The target is an SCP domain-containing protein from the Pentapetalae, a large group of flowering plants. The binding site runs along one of its β-strands and spreads onto neighboring strands, helices and loops.

Target sequence: MEMCKISLAVFCLLCGPYGENLAGSIGDVSGTRAVQLWVSEKADYNYNSNSCAPGKVCGHYTQVVWRNSVRIGCAKVRCSTSGTFITCNYAPPGNYVGQRPY

Starting minibinder, 63 residues: QPEVRVEALSDEEQEGVIREIERYNREDVPLSDEEIAERIAKMRRHRRPDRQALAERLRAALQ

Folding the sequences together gives this model.
Amino acid sequence: MEMCKISLAVFCLLCGPYGENLAGSIGDVSGTRAVQLWVSEKADYNYNSNSCAPGKVCGHYTQVVWRNSVRIGCAKVRCSTSGTFITCNYAPPGNYVGQRPY
Amino acid sequence: QPEVRVEALSDEEQEGVIREIERYNREDVPLSDEEIAERIAKMRRHRRPDRQALAERLRAALQ
Repeated sequence: MEMCKISLAVFCLLCGPYGENLAGSIGDVSGTRAVQLWVSEKADYNYNSNSCAPGKVCGHYTQVVWRNSVRIGCAKVRCSTSGTFITCNYAPPGNYVGQRPY
Repeated sequence: QPEVRVEALSDEEQEGVIREIERYNREDVPLSDEEIAERIAKMRRHRRPDRQALAERLRAALQ
């Protein structure tokens, strides 16, 4: 995992016009499993208040269900020794402050 | 220095991602079946070029 720190630090995804979800694993991770991990945040998300439970993160889930994000492209980043990340970019980006995903 | 390889997802794995997103949208999102299908159909368009562009940006960032 430590050998991939540089590649993670170089992800400047807020520099572009895309939303981004990242998922990592020590071993391989499938695209399907990555989506499941992102959606697991639903347990902490409250739609009626449009808020996340204190101390939790819900932005991966809300990006997955963001109605207006209609293009998606994904890539897998493999470290030579171990560790894999899936990244998906969304366009238009979701997760605008004060807006609900649907 | 560590080797890092960036690959766009294959057509098959990208389709798996989109199907899983569709599944959760249909379970969780109170939009009509038609509205969800329209979003998902748009995601299926341009899949390969979007993945290739992402992979190229990531490779450039790592150089």

The binder pairs a short strand and the following loop with the target's backbone from Cys74 to Arg78. Its first helix lies against target Val35 and Ile72, and its second crosses target Val70 toward Asn89. Every structure here is modeled, and every binding outcome is computed rather than measured. Each candidate is made from, and compared with, the best design so far, called the template.

## Candidate 1

Q: What's the predicted binding verdict on I18F?

A: Unfavorable: weaker binding. Binder Ile18, in the first helix, rests against target Ile72, and phenylalanine finds only the same partner. Nearby, binder Gln14 loses its hydrogen bond to that residue's backbone, suggesting that the larger ring nudges the helix. The starting design remains the template.

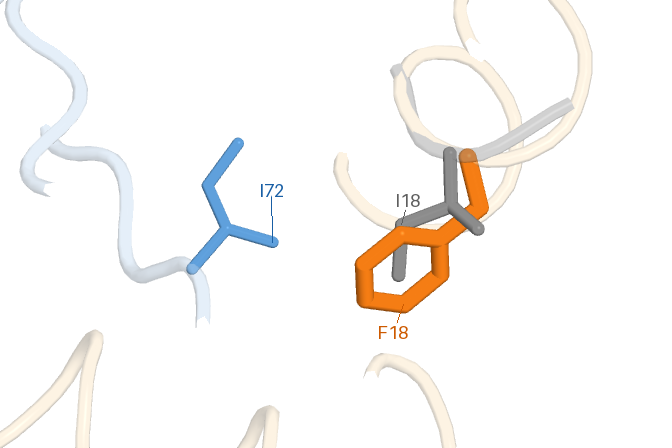
I18F beside target Ile72, with the old side chain gray, the new one orange and the target blue. Here and below, any dashes link polar atoms that lie close in one sampled model; the text follows the consensus of the predictions, so the two can differ.

## Candidate 2

Q: Would V6S+D50W+L62W be a step backward for this binder?

A: Yes, predicted binding worsens. In the binder's second helix, Asp50 only grazes the target, whereas Trp50 covers a patch including target Tyr18, Ile72 and Ala91. Binder Ser6 still meets target Val77, though a polar group suits that neighbor less, and binder Trp62 hardly engages. The salt bridge from binder Glu35 to target Arg67 disappears. No single substitution can be blamed, and none is kept.

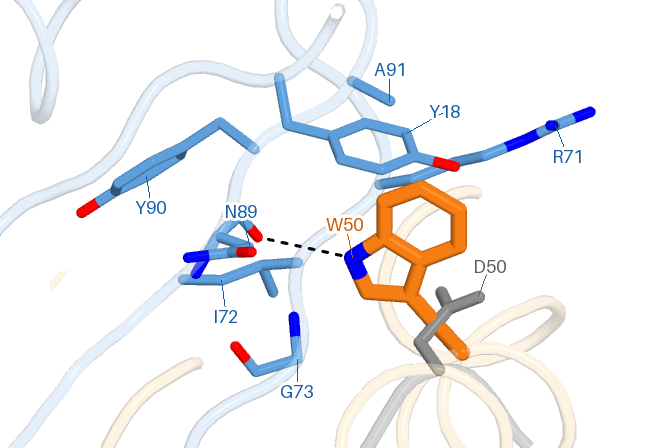
D50W among target Tyr18, Arg71, Ile72, Asn89 and Ala91.

## Candidate 3

Q: Is modeled binding increased, decreased or unchanged by K42E+R51P?

A: Decreased. Binder Glu42 stays against target Val70 and adds a salt bridge to target Arg71, but Pro51 largely gives up the arginine's contact with target Gly73 and Cys74. Proline also lacks the backbone NH that a helix normally uses, which may outweigh the new charge pair. The template stays.

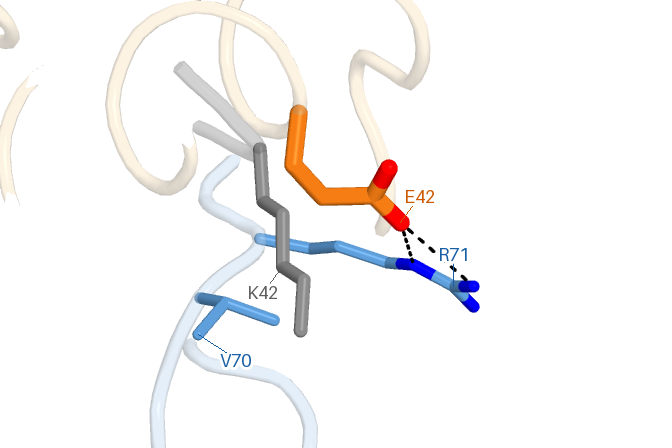
K42E beside target Val70 and Arg71.

## Candidate 4

Q: In your opinion, does L54E push the predicted affinity up or down?

A: Down, by a lot. Binder Leu54, in the second helix, sits on target Cys74, Ala75, Thr87 and Asn89, while glutamate holds no lasting contact. This uncharged surface probably cannot repay the cost of stripping water from a carboxylate. The substitution is dropped.

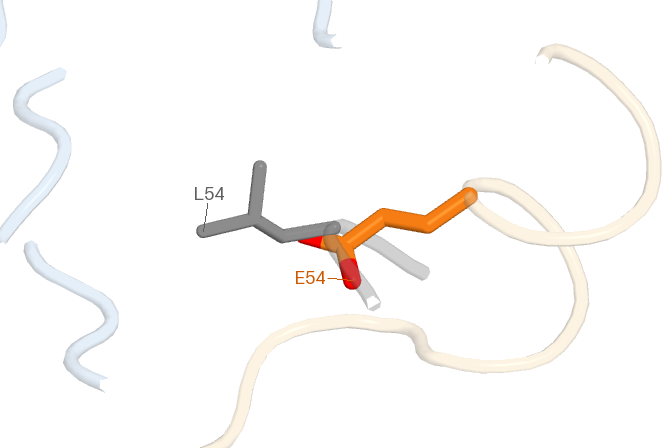
L54E with the old binder laid onto the new pose, and no target residue close enough to draw.

## Candidate 5

Q: Does K42F disrupt the binder's association with the target?

A: Yes, association is predicted to weaken. Phenylalanine touches target Val70 as lysine does, gaining no partner, while binder Glu13 and Val17 lose packing and binder Arg39 loses its hydrogen bond to target Val64. The local contacts do not explain those losses. Lysine stays.

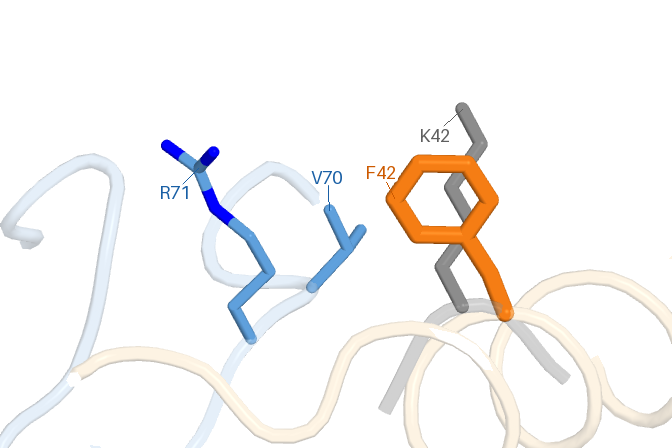
K42F next to target Val70 and Arg71.

## Candidate 6

Q: What's the verdict on E7V+R39F?

A: Very unfavorable: much weaker predicted binding. In the template, binder Glu7 forms a salt bridge from the strand to target Arg78, and binder Arg39 reaches from the second helix to hydrogen-bond with the backbone of target Val64, Trp66 and Ser69. Neither new side chain can do such polar work. The candidate cannot be placed reliably on the target, so its contacts are unknown, and it is set aside.

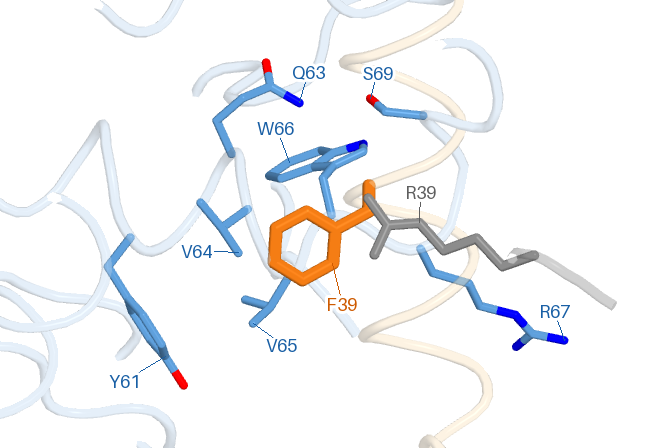
R39F laid onto the earlier design's pose, near target Val64, Trp66, Arg67 and Ser69.

## Candidate 7

Q: Would R57Y+L58M set this binder back?

A: Yes, modeled binding worsens. Late in the binder's second helix, Met58 reaches target Phe11 and Val77, where leucine makes only glancing contact. However, Tyr57 trades the arginine's contact with target Tyr18 and hydrogen bond to target Asn89 for contact with target Cys15. Binder Gln14 and Glu35 also lose polar interactions, and the added packing apparently fails to compensate. Neither substitution is kept.

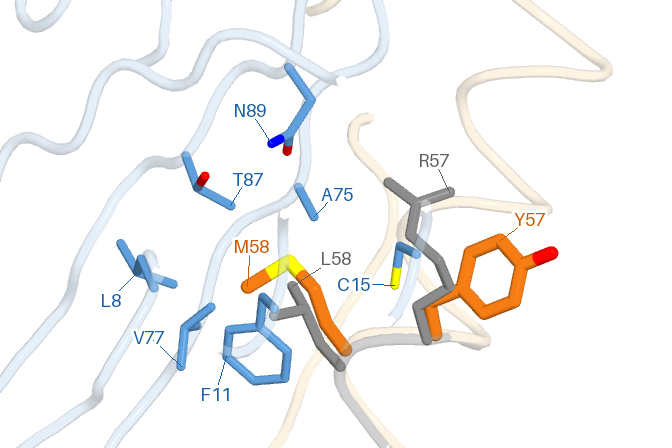
R57Y+L58M near target Phe11, Cys15, Val77 and Asn89.

## Candidate 8

Q: How would you classify binding after D28R+R39E: increased, decreased or unchanged?

A: Greatly decreased, in the prediction. Binder Asp28, ending the first helix, pairs with target Lys42 and hydrogen-bonds to target Tyr61; arginine there would bring like charges together. Binder Glu39 would face backbone oxygens to which it cannot donate hydrogen bonds. Either reversal could explain why no dependable bound arrangement emerges. The template stands.

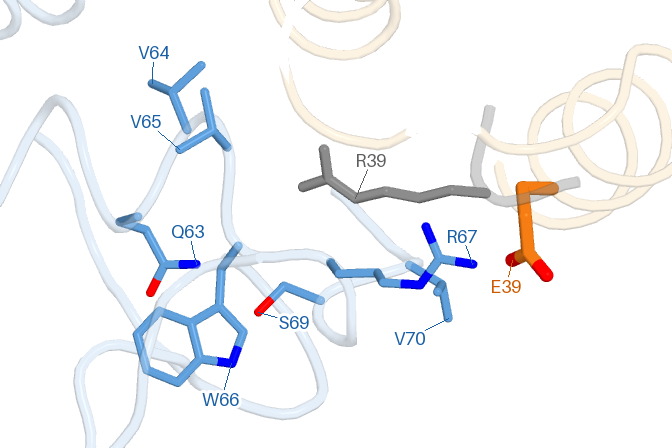
R39E near target Val64, Trp66, Arg67 and Ser69.

## Candidate 9

Q: Which way do you expect P30I+R51L to move the affinity?

A: Down, as computed. In the loop between the binder's helices, Ile30 keeps the proline's contact with target Tyr102 and adds target Tyr47. Binder Leu51, though, only brushes the strand where arginine lies on target Gly73 and Cys74. This echoes Pro51, but neither candidate isolates position 51. Both substitutions are discarded.

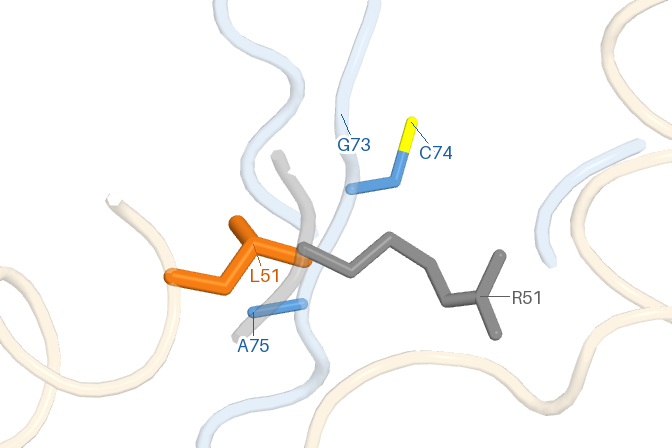
R51L beside target Gly73, Cys74 and Ala75.

## Candidate 10

Q: Does R39Y disrupt association with the target?

A: Yes, predicted association is severely disrupted. With only binder Arg39 changed, the model no longer settles on a trustworthy placement. Arginine can donate hydrogen bonds to target Val64, Trp66 and Ser69 at once, an arrangement that tyrosine presumably cannot reproduce. The same reasoning fits the candidates carrying phenylalanine and glutamate here. Arginine stays.

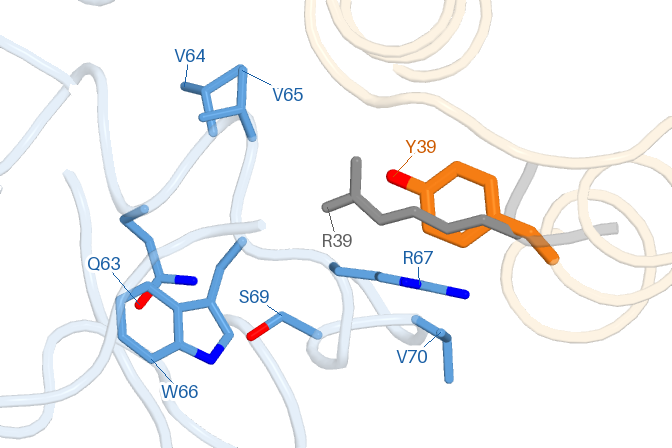
R39Y near target Val64, Trp66, Ser69 and Val70.

## Candidate 11

Q: What's the binding verdict on R5K+K42F+L62G?

A: Strongly unfavorable: far weaker in the model. Binder Lys5 keeps the backbone hydrogen bond to target Arg78, and Gly62, like leucine, has no stable partner. Binder Phe42 meets target Arg71 instead of Val70, and the whole binder shifts, breaking the backbone bond between its Leu9 and target Cys74. K42F is unfavorable alone, but the source of the further loss is unclear. Nothing carries forward.

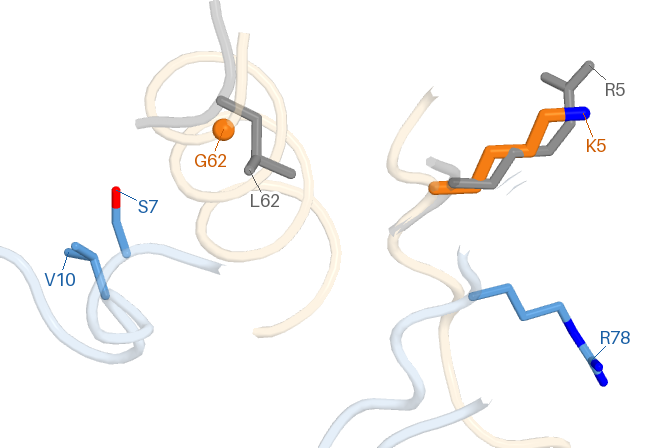
R5K+L62G with target Ser7, Val10 and Arg78.

## Candidate 12

Q: Would L54A be a step backward?

A: No, a step forward in predicted binding. Alanine keeps the leucine's contacts with target Cys74 and Asn89 and gives up Ala75 and Thr87. Meanwhile binder Leu9, Val17 and Leu58 gain contacts with target Ile86, Cys74 and Val77, respectively. A small, neutral side chain may let its neighbors settle closer without the charge penalty of glutamate. This candidate becomes the template.

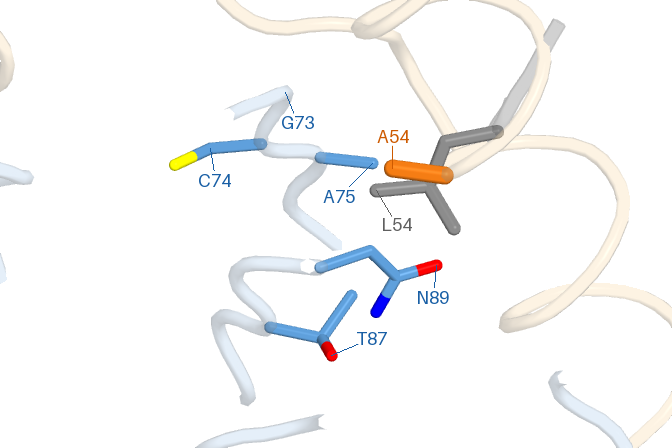
L54A facing target Cys74, Ala75, Thr87 and Asn89.

## Candidate 13

Q: Does A8L+Q14Y+A54L leave binding increased, decreased or unchanged?

A: Sharply decreased, by prediction. Leu8, on the binder's strand, finds no lasting partner. In the first helix, Tyr14 keeps the glutamine's hydrogen bond to target Ile72 but loses the one to target Cys74. Restoring binder Leu54 undoes a favorable substitution, and binder Leu9 and Val17 lose interactions with target Cys74, suggesting a poorer fit around that residue. The template keeps Ala54.

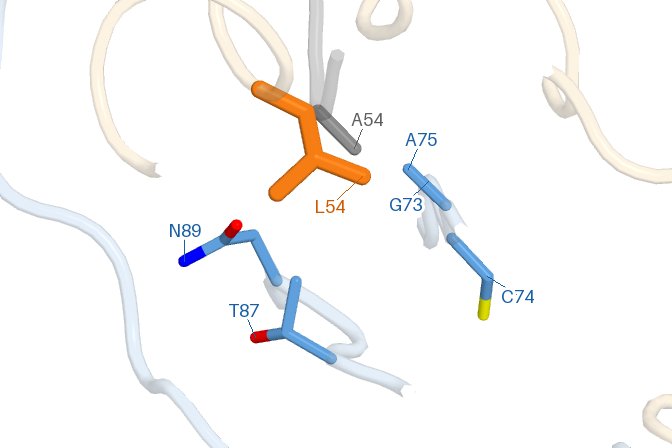
A54L over target Cys74, Ala75, Thr87 and Asn89.

## Candidate 14

Q: Would you say Y24R+D50L pushes the affinity up or down?

A: Up, according to the model. In this template, binder Asp50 forms a salt bridge with target Arg71. Leucine exchanges that for broad packing across target Tyr18, Arg71, Ile72, Gly73, Asn89 and Tyr90. In the first helix, binder Arg24 keeps the tyrosine's contact with target Val39 but not Val35. Burying the leucine is a plausible source of the gain, although neither substitution is tested alone. Both join Ala54 in the template.

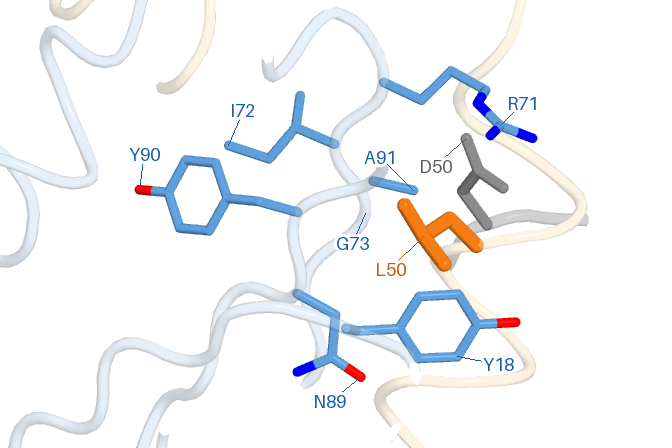
D50L among target Tyr18, Arg71, Ile72, Asn89 and Tyr90.

## Candidate 15

Q: Does V6A+L50F+R51F disrupt the binder's association?

A: Yes, modeled association suffers badly. Binder Phe50 covers much the same patch as leucine, losing target Arg71 and adding Ala91. The shorter Ala6 scarcely reaches target Val77, and Phe51 loosens the arginine's contact with target Gly73. Lost packing at either site, or crowding by adjacent rings, could be responsible. The template is unchanged.

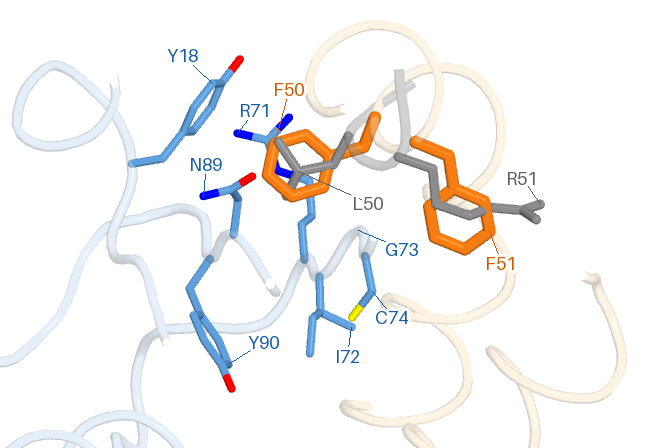
L50F+R51F near target Tyr18, Ile72, Gly73, Cys74 and Tyr90.

## Candidate 16

Q: What's the verdict on M43R+A53I+A54L?

A: Very unfavorable: binding is expected to be far weaker. Binder Met43 lies against target Val70 and Ile72 and shares a backbone hydrogen bond with Val70; arginine retains almost none of this. Binder Ile53 makes less contact with target Tyr18 than alanine does, and Leu54 returns to its earlier partners. The added bulk may keep the second helix from seating closely. All three are rejected.

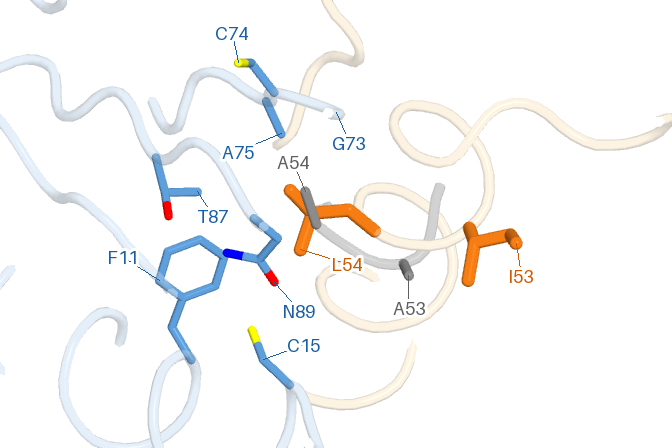
A53I+A54L with target Phe11, Cys15, Cys74, Thr87 and Asn89.

## Candidate 17

Q: Would R5E+Q14M+P49E be a step backward for this binder?

A: No, predicted binding takes a step forward. Binder Glu49 forms a salt bridge with target Arg71, where proline has no regular contact. Binder Met14 gives up the glutamine's hydrogen bonds but lies along target Ile72, Gly73 and Cys74, and Glu5 remains as peripheral as arginine. Binder Glu13 loses its salt bridge to target Lys76. The new charge pair and nonpolar packing may both help, but their shares cannot be separated. All three are kept.

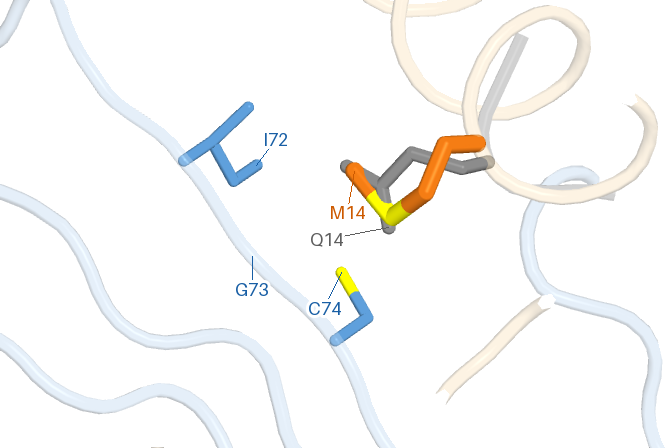
Q14M against target Ile72, Gly73 and Cys74.

## What the predictions favor

The best design is candidate 17, which carries R5E+Q14M+Y24R+P49E+D50L+L54A and is predicted to bind far better than the start, with a confidently modeled interface.

Final sequence: QPEVEVEALSDEEMEGVIREIERRNREDVPLSDEEIAERIAKMRRHRRELRQAAAERLRAALQ

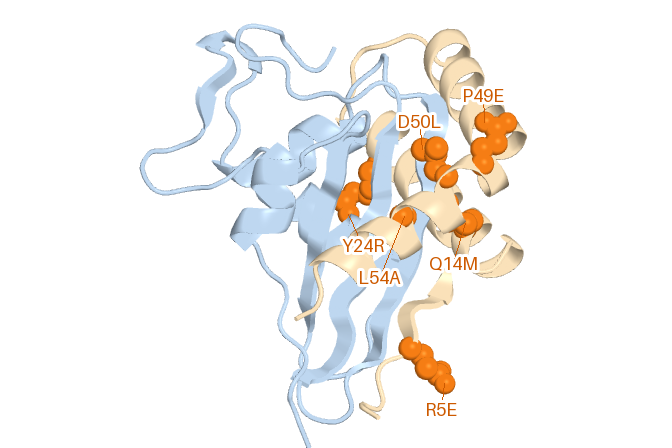
The final complex, with the target pale blue, the binder pale orange and the side chains that differ from the start as orange spheres.

The predictions favor a binder that satisfies the target's exposed backbone. Binder Glu7, Leu9 and Met43 pair through their main chains with target Lys76, Cys74 and Val70, while binder Arg39 uses its side chain to hold target Val64, Trp66 and Ser69. Every candidate replacing that arginine fares far worse.

Around these anchors, they favor nonpolar side chains of fitting size. On the binder, single substitutions support isoleucine over phenylalanine at 18 and alanine over leucine at 54. Combined substitutions give less direct support to Val6, Met14, Met43 and Leu50, to retaining Arg51, and to acidic residues at 7, 28 and 49, facing target Arg78, Lys42 and Arg71.

They argue against an acidic residue at binder position 54, phenylalanine in place of Lys42, and added bulk that comes at the expense of hydrogen bonds to the target's backbone.